# Mutating a minibinder against a bacterial DUF4188 domain-containing protein

The target is a bacterial DUF4188 domain-containing protein.

Target sequence: MGRIHRERLTVRVEGPFVVFLVGMRINKPWKIHKWLPVLWAMRRMLRELASRPEAGCLGYFSCRTTVVQYWRSFVHLEAYARSRDSEHWPAWVAFNRRMAGCRGDVGIWHETYLVPAGGYEAIYSGMPPHGLGRVGELVPVAERTDGARLRLGGEGRPAELYAAPDPARLNISGTS

Starting binder sequence: QDRFRRLVARVVDIAFMGDDEDDDAVIRKLIRLFRDDNGKGNGDDDDPHRRLRRRIIRALAFILDGNEDVFEELLRFFRR

The two are predicted to dock like this:
């Protein structure tokens, strides 16, 4: 129900947080009996998160079959993943095991990012509250925040955060 | 196939746009969607439509999990 803000906005989020991406890919659309239960399990997860803000999900949004979640901490995310009720959790796990046996019908994936305090920047123009804008405080862009590097903290950040990795230093085997 | 890709998109919209709706209301919307889409076959393609119908019934039966009122509505719709 958010209104569209015409001005350029940025967002302030206090402290560190976690970004969790989770999604599915429907590889065989005609096999409705394979993908609909997985989709339904994702819907039930989102409704549960909306009803339990104390679990630590600060907000989320979805785009098709991908969900972006913002968590207070990795501990909260991990505790939630382990504390799902047996009916919800066993059904999701049991279904995934059956679908894995049908290799290629439904894909499932996730990615987790640990974001240190201030380790983000965002800009919104012509948008309702979106992404981090649903989590933190939306504020107008000012001269001190007119630029991605400035929004990341500018000179107060270690220079290596902005630098490309040195190819000569990508020695993983310890030959350096 | 474009037809199934469009069907998937509509199912995703119904399932996630109504995140404040209860499960039964969303399932009834899905039943209506599948009825309207399957009805375009007009019953003249019995084998392909019957296979699709069975897949739909199987999927909905799984997610209904003991809701007998909605399950009976599903059976009544797909018996026709």

All structures and binding effects described here are predicted by computation, and none has been measured.

1. The first mutant is F4H/F34T. In the starting binder, F4 on helix 1 rests against target P29 and W30, and F34 on helix 2 against target I32 and L36. Predicted binding is weaker, so the starting design remains the incumbent. H4 only grazes W30, and T34 has no lasting target contact. These hydrophobic patches probably suit phenylalanine better than smaller, polar side chains.

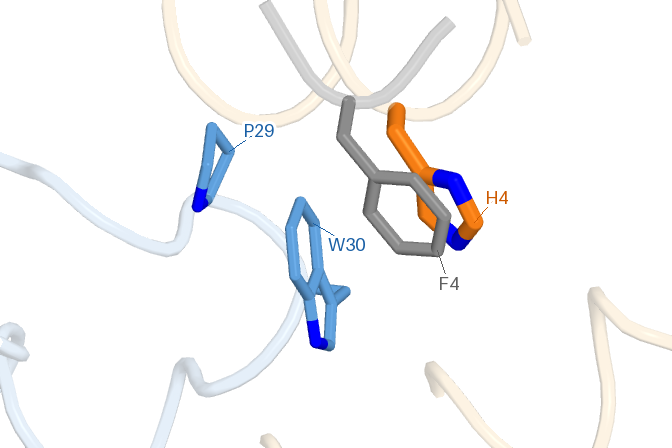
F4H beside target P29 and W30, with the old side chain gray, the new one orange and target residues blue. Each close-up shows one of several predicted models, with close polar atoms joined by dashes; the text goes by what most predictions agree on, which may be fewer bonds.

2. F16E/R58S/F62L alters helices 1 and 3. F16 lies among target L39, M42, R43, L46 and R64, while R58 meets target H33 and F62 meets target P37. The mutant is predicted to bind more weakly and is dropped. The binder shifts, E16 hydrogen-bonds to target S62, and binder positions 55, 58 and 62 lose their contacts. The contacts gained in the new pose apparently fail to compensate.

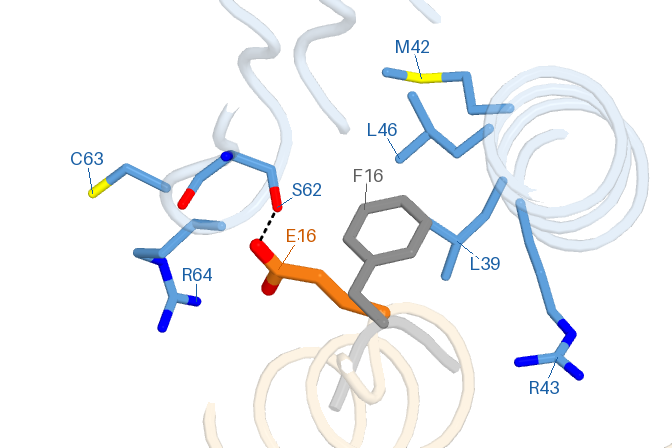
F16E among target L39, M42, R43, L46, S62 and R64.

3. In V11R/F16A/D19E, F16 changes along with V11, which touches target W35 from helix 1, and loop residue D19, which hydrogen-bonds to target R47 and Y60. Predicted binding is far weaker, and the incumbent stays. The mutant cannot be placed reliably, so its contacts are unknown. A long, charged side chain in the valine's hydrophobic site may contribute, but no mutation is isolated.

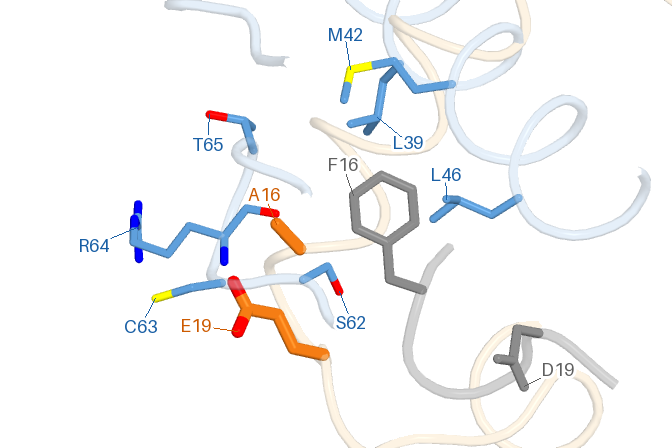
F16A/D19E overlaid on the incumbent's pose, near target L39, M42, L46 and R64.

4. L7V/F34Y/A59G surrounds target I32. L7 on helix 1 brushes it, F34 covers it and target L36, and A59 on helix 3 nestles against both and target H33. This mutant is discarded, with much weaker predicted binding. No dependable pose emerges. Possibly the tyrosine hydroxyl is poorly accommodated, or glycine removes a useful methyl group and loosens the helix.

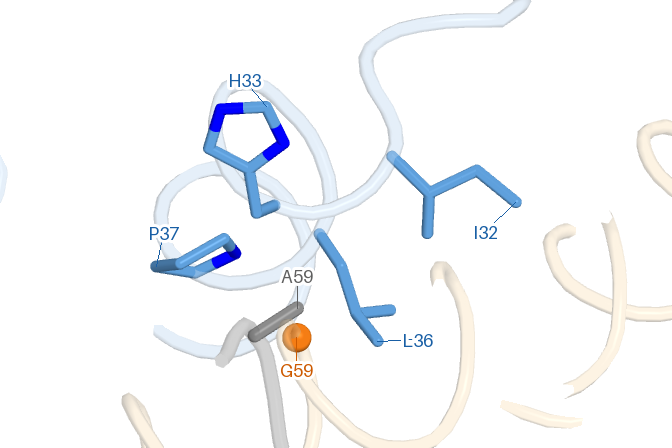
A59G beside target I32, H33, L36 and P37.

5. Next comes A15I/D22P. A15 on helix 1 makes a backbone hydrogen bond with target R43, and loop residue D22 lightly touches target R43 and R47. Predicted binding weakens sharply, leaving the incumbent in place. The binding geometry is uncertain. Isoleucine could crowd the interface, or proline could restrict the loop's shape.

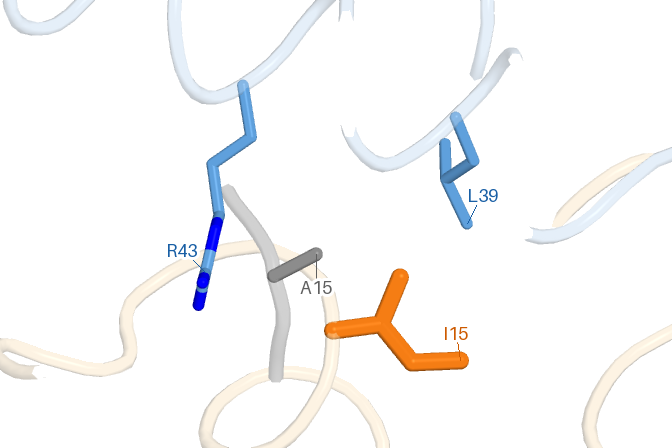
A15I beside target L39 and R43.

6. D22Y/V26W/I63V combines that loop position with V26 on helix 2, which contacts target W40 and R43, and I63 on helix 3, which also contacts W40. The result is far weaker predicted binding, and nothing is kept. Without a trustworthy pose, one can only suggest that tryptophan overfills the valine's space or that the other changes disturb the fit.

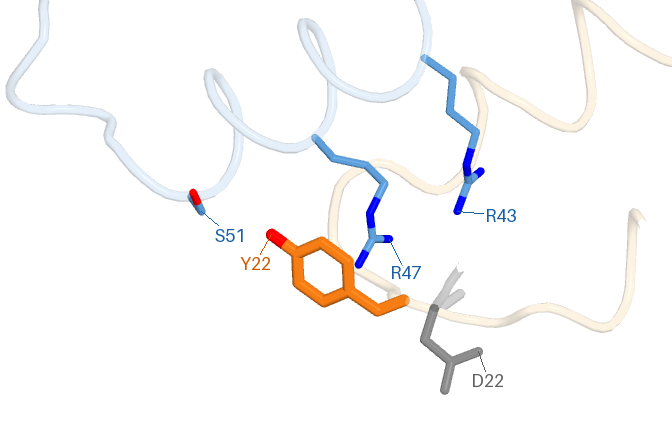
D22Y overlaid on the incumbent's pose, near target R43, R47 and S51.

7. E21R/I27Y replaces a loop glutamate that forms backbone hydrogen bonds with target R43 and R47, and a helix 2 isoleucine that leans on target W40. The incumbent holds, as predicted binding is much weaker. R21 only skims R43, Y27 makes no stable contact, and binder G18 and D19 lose their backbone hydrogen bonds to the target. Repulsion between arginines plausibly displaces the loop, although the lost W40 packing may matter too.

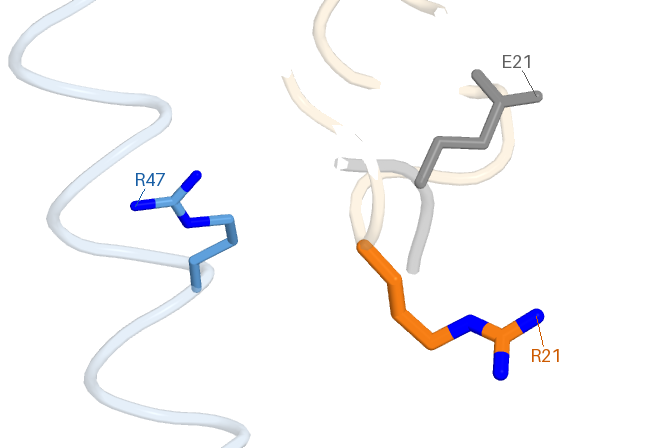
E21R beside target R47.

8. Both mutations in F4L/A9G lie on helix 1, where F4 covers target P29 and W30 and A9 just reaches target R64. Predicted binding is essentially unchanged, and the incumbent is retained. L4 keeps both partners and G9 remains marginal, though binder V8 loses target I26. Position 4 therefore seems able to work with a nonaromatic hydrophobic side chain.

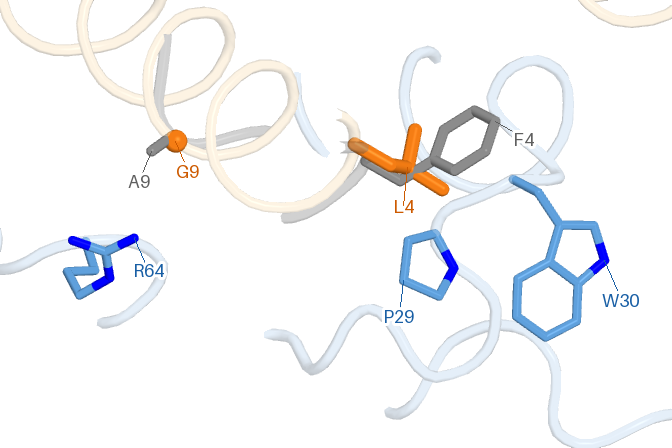
F4L/A9G with target P29, W30 and R64.

9. In D23A/A59G, the helix 2 aspartate being replaced sits against target W40 and forms salt bridges with target R43, R44 and R47. A59 contacts target I32, H33 and L36. Binding is predicted to be far weaker, so the mutant is set aside. Its placement is unreliable. Alanine cannot form the salt bridges, a plausible cost, but A59G also appears in mutant 4 and could account for the loss.

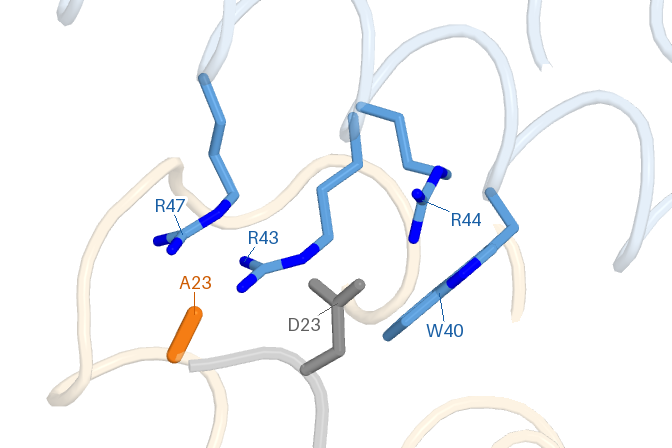
D23A overlaid on the incumbent's pose, near target W40, R43, R44 and R47.

10. F16V/D19E/F62E revisits F16 in its cluster around target L39 and M42, D19 with its bonds to target R47 and Y60, and F62 against target P37. Predicted binding is stronger, and this mutant becomes the incumbent. V16 makes only glancing contacts, E19 preserves the hydrogen bonds, and E62 keeps P37 while adding a salt bridge to target R98. Binder D23 loses its bridge to R47. The new charge pair may help, though the mutations cannot be separated, and the ring at position 16 appears dispensable here.

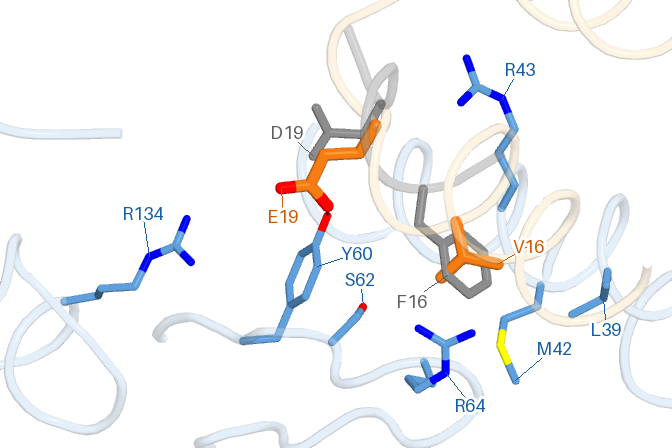
F16V/D19E with target L39, M42, R43, Y60, S62 and R64.

11. L7M/E62Y changes L7, at the fringe of target I32, and E62, the partner of target P37 and R98. Predicted binding stays about level, and neither mutation is adopted. M7 settles against I32, while Y62 keeps P37 without the salt bridge. Binder D23 regains its bridge to target R47. Gains may offset losses, or the R98 pairing may contribute little.

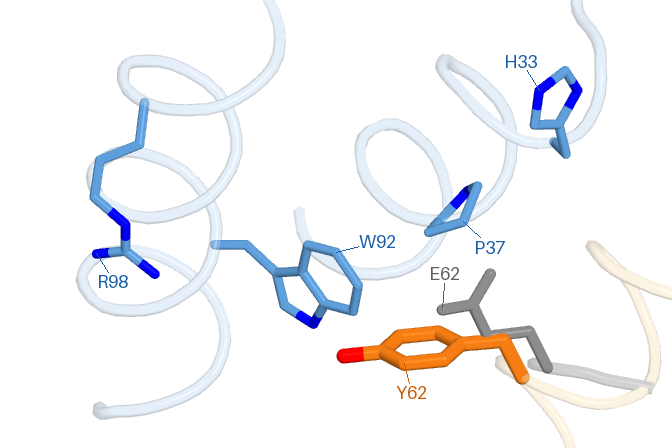
E62Y with target H33, P37, W92 and R98.

12. N38L/V70L places leucines on helices 2 and 4, replacing residues with no persistent target contact. Predicted binding strengthens, making this the new incumbent. Neither leucine engages the target, and binder V12 and I63 lose contact with target L39 and P37, respectively. The contacts do not explain the gain. Leucine favors helices more than asparagine or valine does, so a steadier binder fold is one possibility.

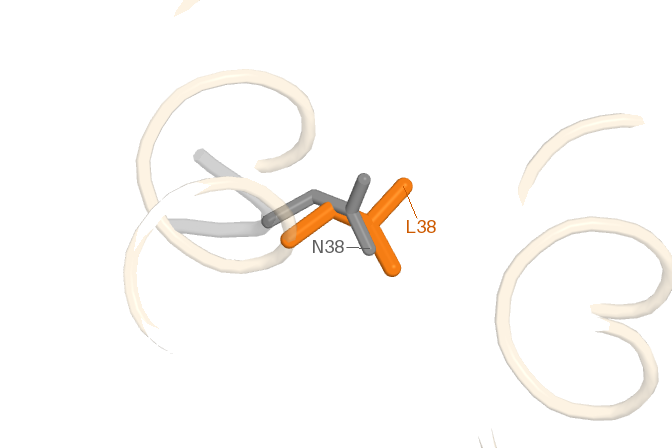
N38L, with no target residue close enough to draw.

13. L52M/R55M alters helix 3. L52 now only brushes target I32, while R55 lies against target H33 and hydrogen-bonds to the backbone of target W30. There is little change in predicted binding, so the incumbent stands. M52 remains peripheral, and M55 lies along target K31, I32 and H33. Nonpolar packing may make up for the missing hydrogen bond.

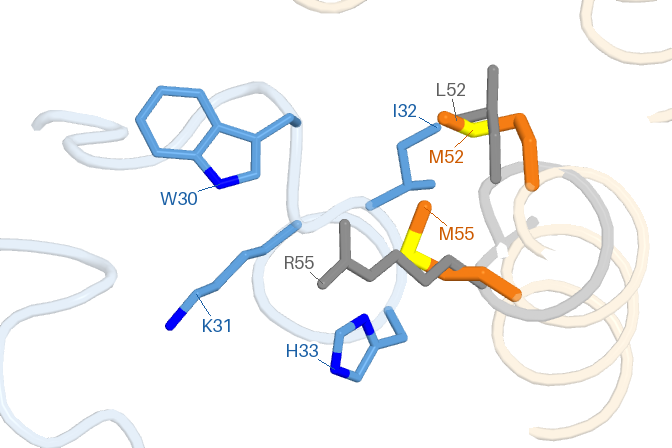
L52M/R55M beside target W30, K31, I32 and H33.

14. E21W/F34V changes E21, with its backbone bonds to target R43 and R47, and F34, which covers target I32 and L36. Predicted binding is much weaker, and the mutant is rejected. W21 retains the backbone bonds, but V34 has no steady hold on the target and binder G18 loses its bond to R43. As in mutant 1, shrinking position 34 is a likely cost, though losing the loop's negative charge could contribute.

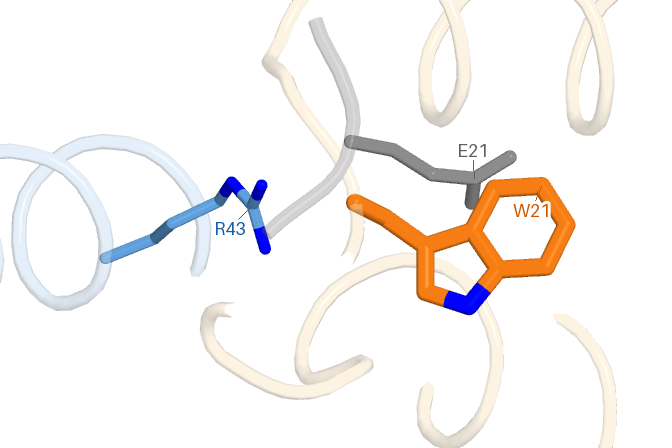
E21W beside target R43.

15. In R10D/I27F/R55N, R10 on helix 1 has no regular target partner, I27 touches target W40, and R55 engages target W30 and H33. Predicted binding is about the same, and the incumbent is kept. D10 stays off the interface, F27 only grazes W40, and N55 retains H33 without the W30 hydrogen bond. Together with mutant 13, this suggests that the bond is optional, although packing gained elsewhere may mask a cost.

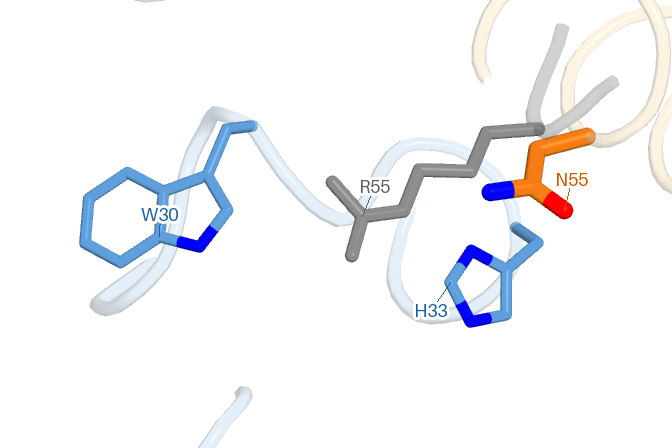
R55N beside target W30 and H33.

The best design overall is mutant 12, which carries F16V/D19E/N38L/F62E/V70L. Its predicted binding is far stronger than that of the starting binder, and its interface is modelled with confidence.

Final binder sequence: QDRFRRLVARVVDIAVMGEDEDDDAVIRKLIRLFRDDLGKGNGDDDDPHRRLRRRIIRALAEILDGNEDLFEELLRFFRR

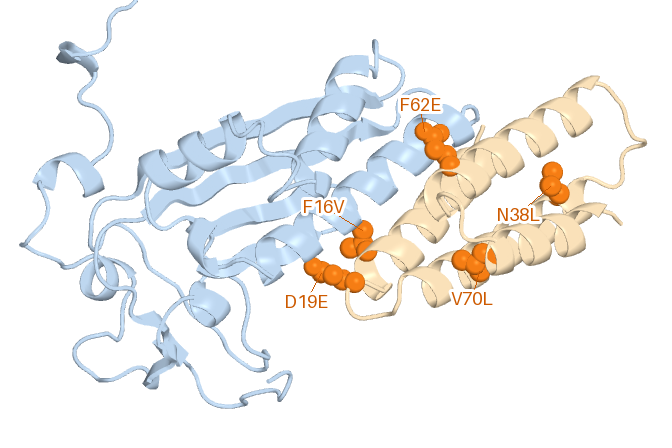
The whole final complex, with the target pale blue, the binder pale orange and side chains that differ from the start as orange spheres.

The predictions favor a binder that covers the target's hydrophobic surface with nonpolar side chains. Binder F4, V8 and V11 meet the patch around target P29, W30 and W35, with leucine apparently acceptable at position 4. Binder F34, I56 and A59 gather around target I32 and L36, while binder V26, I27 and I63 surround target W40. Phenylalanine at 34 and alanine at 59 look worth keeping, since every mutant replacing either has weaker predicted binding, although none changes them alone.

Beside the target's arginines, the predictions favor acidic side chains and an intact loop. Binder A15, G18, E19 and E21 make backbone hydrogen bonds with target R43 or R47, and binder D23 pairs with target R43 and R44. Binder E62 pairs with target R98, though tyrosine there fares similarly alongside L7M. Binder position 16 can be valine, position 55 tolerates variety, and the leucines at 38 and 70 are favored as a pair without touching the target.

The changes to avoid, inferred from combined mutations, are positive charge at binder positions 11 and 21, loss of the acids at 21 and 23, proline or tyrosine at 22, added bulk at 15 or 26, a smaller or more polar side chain at 34, and glycine at 59.